Designing a minibinder against MobC

The target is the plasmid mobilization relaxosome protein MobC, from Chitinophagaceae.

Target sequence: MRKKVKELDALKYDIKLRVTQHHYDRLNKLLSASRYRNMSELLRDIVCNRQVITYTHDESLDIVMIELVRLRKELNSIGININQITRQINSTAKQVLKVTLVLQATAMLKEVKDSMQPILSIVAELSKKWLRK

Starting binder: VRRLISRLRRLYREIRELIDEGRDLARRRRDNGDDDDDDEAVERFYRRAIRVMRELLFILFLLIFFIASQ

Backbone model:
């Protein structure tokens, strides 16, 4: 009779998983230091009762991380190019060349600005969510 | 985090200013020819651009570290 255990609370499903030796050793240490009777009870508490497993790590944070990594890569490339242009300007006095190098640096800065704008928009939305949490 | 976001917005404004300055420098050199003040202005432009880029990389590193540690 399942009246004392609601349908949603019944243990109906088996879950099988594999872990590395490192994580297996850590799980055994946790079990030994805990009040849990067996590994299944420990894992069930971790999986079912830890709200930190799902975290509030929503899609917006993942998008921000991806865009930050892209911007960092672009900045590294632009930083190298700007240093090369600076050396060329210091070694030449021709006016036409200096104008071209200034325009190149300005175009690179515009690319950086355009890459920053999505990040600033997402951060503004995340600031609202972070304040409410 | 709020200070990092505020610094990021400030850097965005500085980059917009640098873009305008670069366009102005290119226009002035085309119109006026060689000018000693322009050489100093061009060097200042690049020095500011490099500083802003390095500061932005540092702020991005801190933001990536902060988000990854959440």
């Amino acid at each position: 009779m399942r009246k004392k255990v609601k349908e949603l609370d019944a243990l109906k499903y088996d879950i099988k998983l594999r872990v590395t030796q490192h994580h297996y050793d850590r799980l055994n240490k946790l079990l030994s230091a805990s009040r849990y009777r067996n590994m299944s009870e420990l894992l069930r508490d971790i999986v079912c009762n830890r709200q930190v497993i799902t975290y509030t790590h929503d899609e917006s944070l993942d998008i921000v991380m991806i865009e930050l990594v892209r911007l960092r890569k672009e900045l590294n490339s632009i930083g190298i190019n700007i240093n090369q242009i600076t050396r060329q300007i210091n070694s030449t006095a021709k006016q036409v060349l200096k104008v071209t190098l200034v325009l190149q640096a300005t175009a690179m800065l515009k690319e950086v600005k355009d890459s920053m704008q999505p990040i600033l928009s997402i951060v503004a939305e995340l600031s609202k969510k972070w304040l409410r949490k | 985090v709020r200070r990092l976001i505020s610094r990021l917005r400030r850097l965005y404004r500085e980059i917009r200013e640098l873009i305008d300055e670069g366009r102005d420098l290119a226009r002035r050199r085309r119109d006026n020819g060689d000018d000693d003040d322009d050489d100093e202005a061009v060097e200042r432009f690049y020095r500011r651009a490099i500083r802003v880029m390095r500061e932005l990389l540092f702020i991005l590193f801190l933001l990536i570290f902060f988000i990854a540690s959440q």

Every structure and binding outcome here comes from computation, and none has been measured.

1. Problem: The starting binder, our first parent sequence, receives R9W and G22I. R9 grazes target L120 and A124, and G22 grazes target V102 and T106. What is the expected affinity change? Solution: A large decrease, so the parent sequence stays. The variant has no reliable modelled pose. Isoleucine may crowd a space that suits glycine, though neither substitution is tested alone.

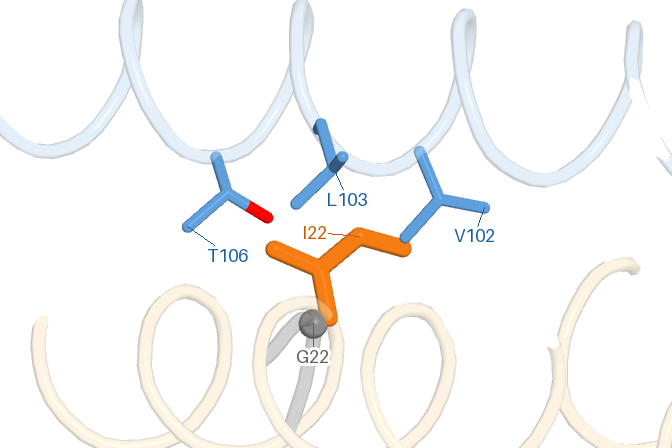
G22I near target V102, L103 and T106, with the variant laid onto the earlier pose (old side chain gray, new orange, target blue). Dashes in these pictures mark polar contacts in a single prediction; the discussion ignores those that don't recur across predictions.

2. Problem: L57Y changes a leucine touching target L75, and F61D a phenylalanine with no steady contact. Could you tell me whether predicted affinity rises or falls? Solution: It rises, and this becomes the parent sequence. Y57 spans target R72, L75 and N76, while D61 forms a salt bridge with that arginine. Broader coverage and charge pairing may both help.

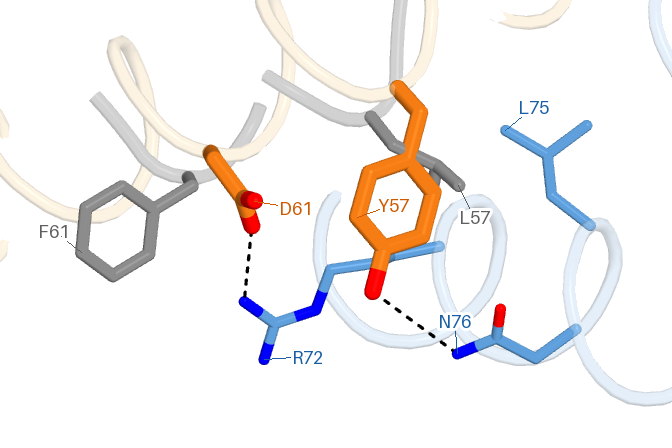
L57Y and F61D with target R72, L75 and N76.

3. Problem: L8 rests against target M116 and L120, and R23 brushes target T106 and K110. Would L8A with R23H improve predicted binding? Solution: No, it is a setback. H23 meets target T106, but A8 hardly reaches the leucine's partners, probably leaving that hydrophobic patch underfilled.

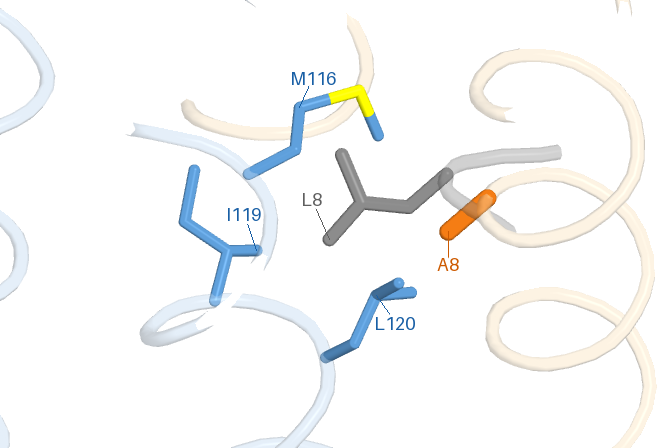
L8A with target M116, I119 and L120.

4. Problem: R29 touches target V99, makes a backbone hydrogen bond to Q95 and sits near the like-charged K98. I50 contacts target I82 and T86. What affinity change is expected from R29S with I50A? Solution: None to speak of, so the parent sequence stays. S29 hydrogen-bonds to target Q95, and A50 only skims target I82 and N83. Relief of repulsion may offset lost packing.

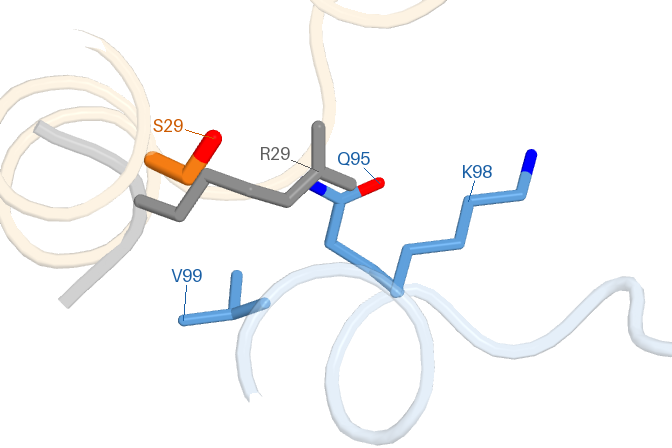
R29S with target Q95, K98 and V99.

5. Problem: Consider D39E, M53Q, L63S and I64V. On the target, D39 pairs with K98, M53 touches L75 and L109, L63 touches L68, and I64 covers M65, L68, V69 and R72. Does the variant gain or lose predicted affinity? Solution: It loses affinity. E39 keeps the salt bridge, but Q53 shifts to target G79 and I82, and binder S63 and V64 make only faint contact. Reduced hydrophobic burial is a likely cause.

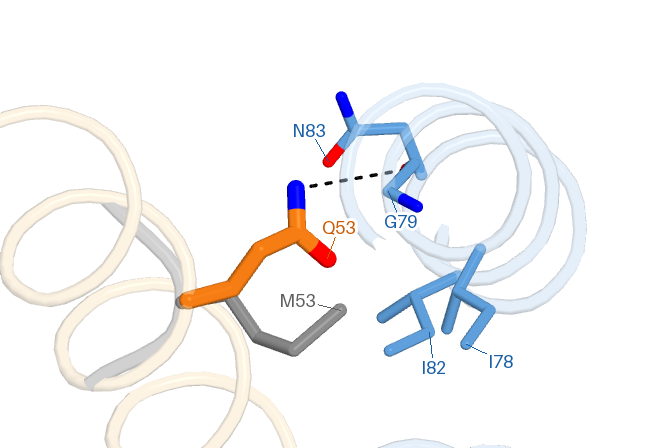
M53Q with target I78, G79, I82 and N83, the old binder laid onto the new pose.

6. Problem: L56 contacts target L75 and M116, and L60 contacts target L71 and R72. Would switching to L56A and L60V improve modelled binding? Solution: Yes, and both are carried forward. A56 retains only target L75, yet V60 reaches target L68, L71, R72 and L75. Smaller side chains may let the binder's second helix seat more snugly.

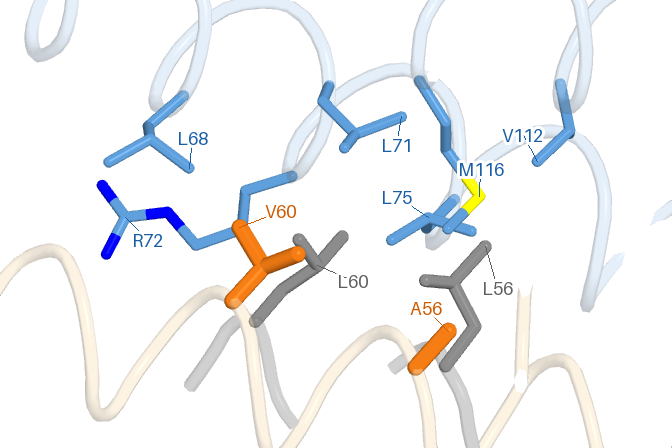
L60V and L56A with target L68, L71, R72, L75, V112 and M116.

7. Problem: V42 touches target I89 and V102, and I64 still covers target M65, L68, V69 and R72. What is the expected affinity change for V42A with I64H? Solution: A large decrease. A42 has no steady partner, and H64 keeps only target M65 and L68. Two separate patches lose aliphatic contact, which probably explains the drop.

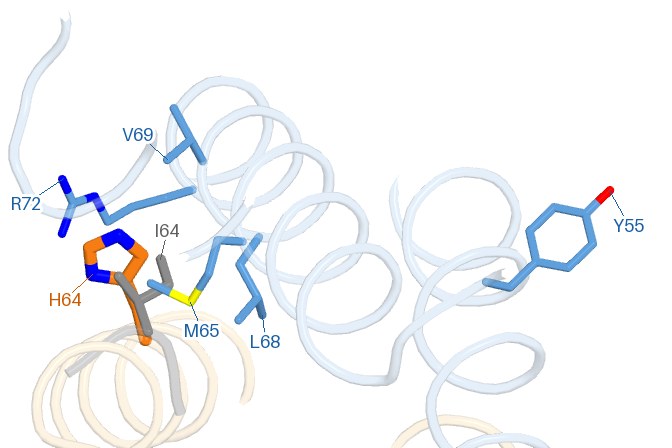
I64H with target Y55, M65, L68, V69 and R72.

8. Problem: Take A26R, Y57F, F65L and A68Q. A26 touches target L103, Y57 spans target R72, L75 and N76, F65 has no steady partner, and A68 grazes target M65. Can you tell whether predicted affinity is gained or lost? Solution: It is lost. All four positions keep their contacts, which leaves the result unexplained, although binder V42, Y46 and V60 each lose a partner.

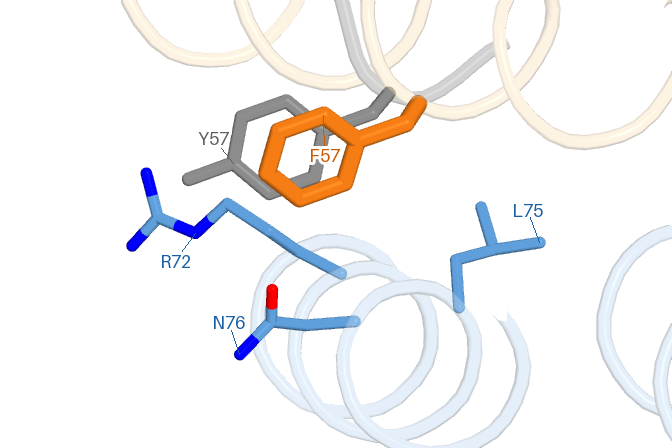
Y57F with target R72, L75 and N76.

9. Problem: Next come R30Q, M53Q, F65L and I67Q. On the target, R30 brushes V99 and L103, M53 contacts L75, L109 and V112, and I67 contacts L61, M65 and W130. Binder F65 has no steady partner. Would this variant improve predicted binding? Solution: No, it is a setback. Q30 and L65 make no lasting contact. Q53 hydrogen-bonds to the target L75 backbone but leaves L109 and V112, while Q67 hydrogen-bonds to target W130. These bonds may not repay burying polar groups.

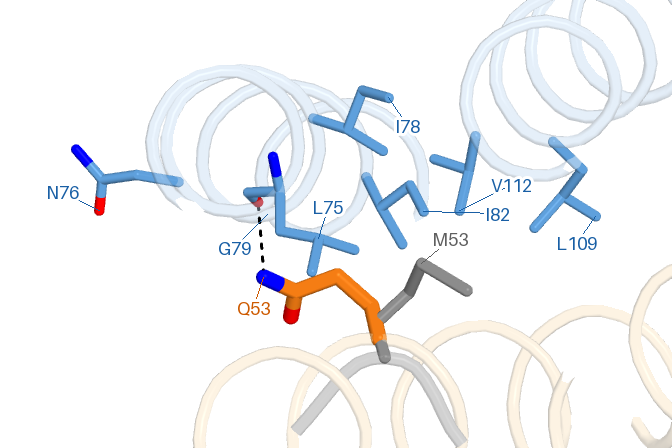
M53Q with target L75, N76, I78, G79, I82, L109 and V112.

10. Problem: The substitutions are V1A, I5R, A26L and Q70M. V1 has no steady partner here, I5 touches target V123, A26 touches target L103, and Q70 grazes target W130. How is affinity expected to change? Solution: It decreases. A1 and M70 meet target W130, R5 adds target A124 and S127, and L26 adds target V99 and V102. These gains do not explain the result, but binder I19 loses target T106, perhaps because the bulkier L26 displaces the first helix.

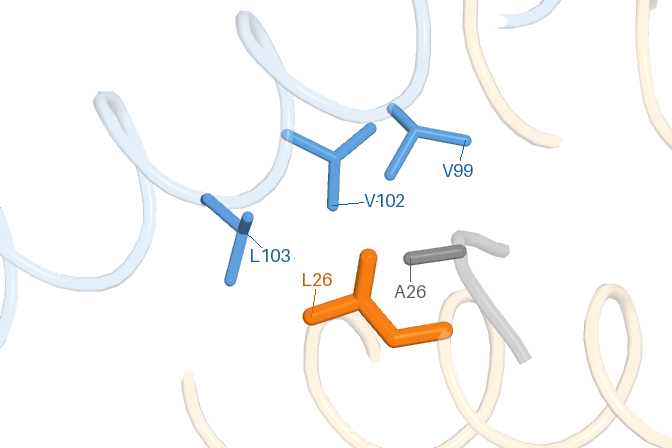
A26L with target V99, V102 and L103.

11. Problem: Consider I5V, R9W, D34A and M53F. On the target, I5 touches V123, R9 grazes L120 and A124, D34 grazes Q95, and M53 contacts L75, L109 and V112. Is predicted affinity gained or lost? Solution: Neither, so the parent sequence stays. V5, W9 and A34 meet target V123, L120 and Q95 respectively. F53 nestles among target I78, I82, M108, L109 and V112, possibly offsetting contacts lost by binder V42, Y46 and V60. Tolerance of W9 here casts suspicion on G22I in step 1.

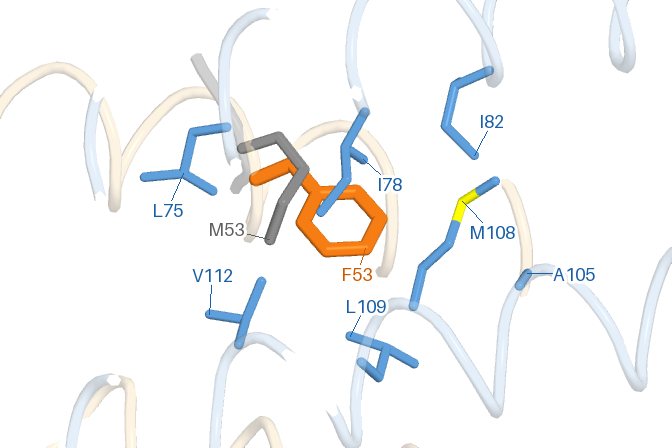
M53F with target L75, I78, I82, A105, M108, L109 and V112.

12. Problem: Y12 lies across target K113, M116, Q117 and L120, and M53 contacts target L75, L109 and V112. Would Y12S with M53Y improve modelled binding? Solution: No, it is a large setback. S12 scarcely reaches the target. Y53, like glutamine before it, hydrogen-bonds to the target L75 backbone and leaves L109 and V112. Losing the ring at 12 and adding a hydroxyl at 53 may both cost.

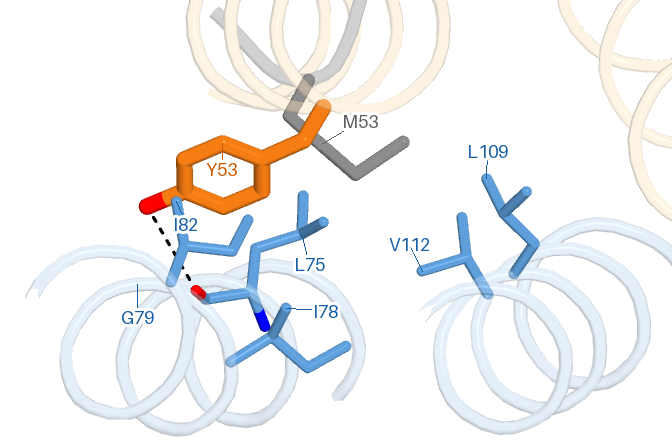
M53Y with target L75, I78, G79, I82, L109 and V112.

13. Problem: I64 covers target M65, L68, V69 and R72, and I67 contacts target L61, M65 and W130. What affinity change is expected from I64L with I67V? Solution: A decrease. Binder L64 loses target M65, the only partner that V67 keeps. Even among hydrophobic residues, shape and reach seem to matter here.

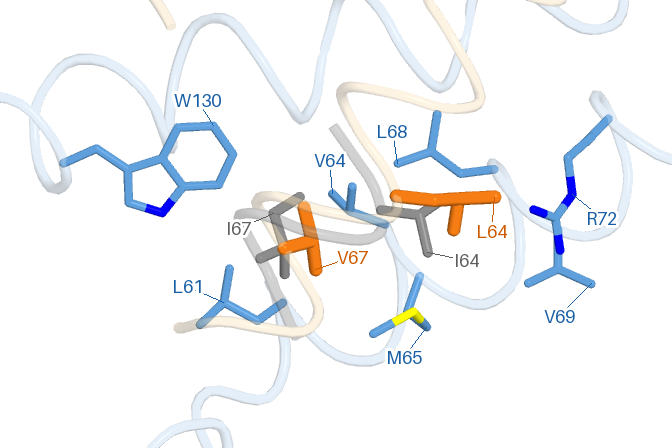
I64L and I67V with target L61, V64, M65, L68, V69, R72 and W130.

14. Problem: Take F45W, Y46Q, I50R and Y57F. On the target, F45 touches A105 and L109, and Y46 contacts I82, I85, T86, I89, V102 and A105 while hydrogen-bonding to the backbone. I50 skims target I82, N83 and T86, and Y57 spans target R72, L75 and N76. Could you say whether predicted affinity rises or falls? Solution: It rises, and all four enter the parent sequence. W45 meets target V102 and A105, Q46 touches target T86 and hydrogen-bonds to N90, R50 meets target N83, and F57 keeps the tyrosine's partners. With so much packing lost at 46, the contacts offer no clear explanation.

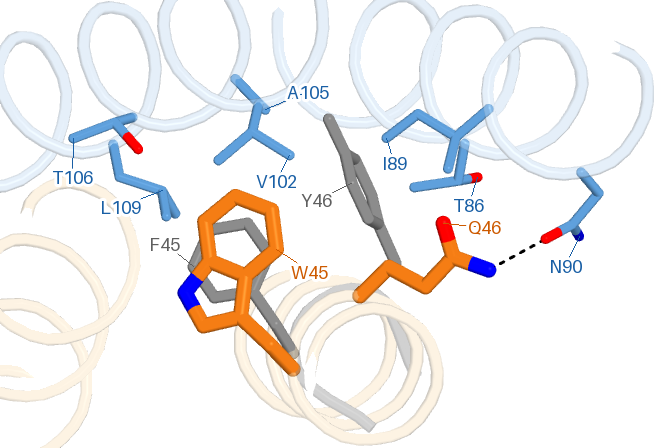
Y46Q and F45W with target T86, I89, N90, V102, A105, T106 and L109.

15. Problem: A56 touches target L75, and D61 forms a salt bridge with target R72. Would A56T with D61L improve predicted binding? Solution: No, it is a setback. T56 adds target M116, and binder L61 still touches target R72 but cannot pair with its charge. The missing salt bridge is a plausible cause, as is crowding at 56.

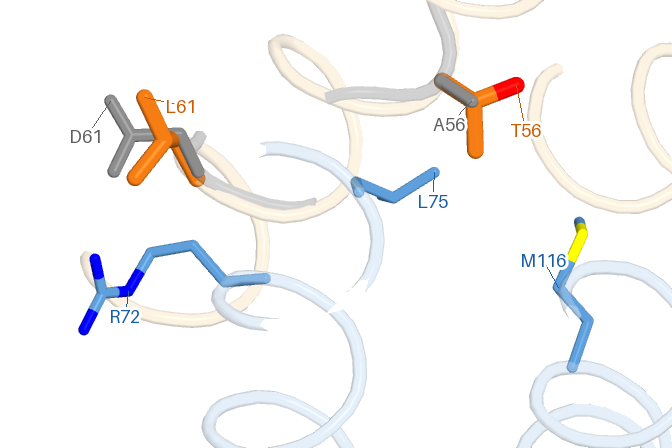
A56T and D61L with target R72, L75 and M116.

16. Problem: R29 hydrogen-bonds to target Q95 and lies against V99 and the like-charged K98. Q46 touches target T86 and hydrogen-bonds to N90. What is the expected affinity change for R29L with Q46F? Solution: An increase, and both are kept. L29 contacts target K98 and V99 without repulsion. F46 sits among target I85, I89, V102 and A105, probably regaining the hydrophobic burial that tyrosine offered, without its hydroxyl.

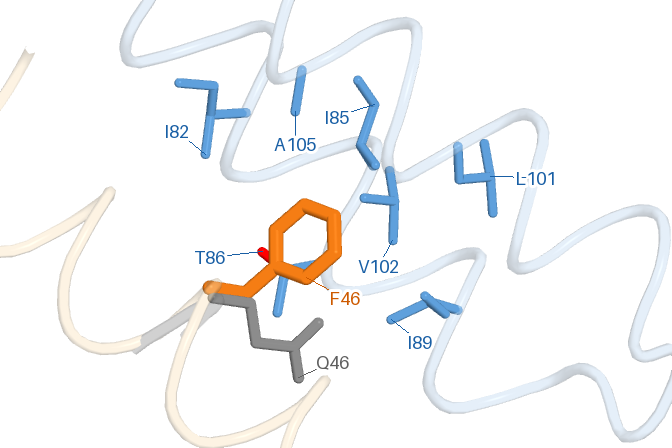
Q46F with target I82, I85, T86, I89, L101, V102 and A105.

The best design carries R29L, F45W, Y46F, I50R, L56A, L57F, L60V and F61D. It is predicted to bind far better than the starting binder, with a confidently modelled interface.

Final binder: VRRLISRLRRLYREIRELIDEGRDLARRLRDNGDDDDDDEAVERWFRRARRVMREAFFIVDLLIFFIASQ

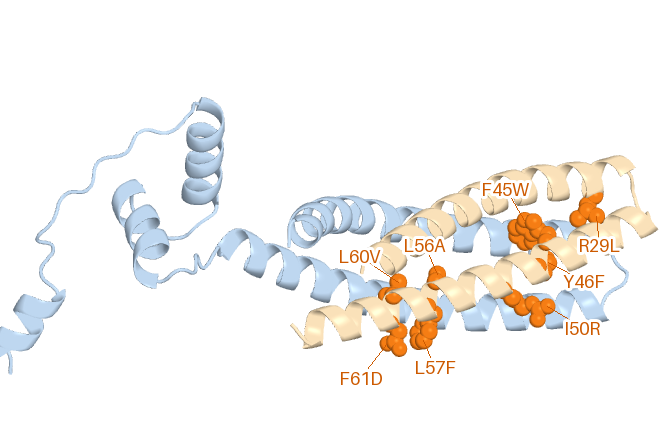
The final complex, target pale blue and binder pale orange, with side chains that differ from the start as orange spheres.

What does MobC want from a binder? The predictions favor hydrophobic coverage of its helices, although substitutions tested in groups leave individual credit uncertain. On the binder's first helix, they favor L8 and Y12 over target M116 and L120, I15 and I19 against target L109 and K113, small residues at 22 and 26, and leucine at 29 beside target K98.

On the second helix, they favor V42 and aromatic rings at 45 and 46 around target V102, and methionine or phenylalanine at 53 against target L109 and V112. Compact A56 and V60 suit the surface around target L75, while a ring at 57 and an acid at 61 suit target R72. Isoleucines at 64 and 67 cover target M65.

The predictions disfavor shrinking binder positions 8, 12 or 42, placing polar groups at 53, and replacing either of those two isoleucines. Extra contacts or hydrogen bonds alone do not ensure better predicted binding.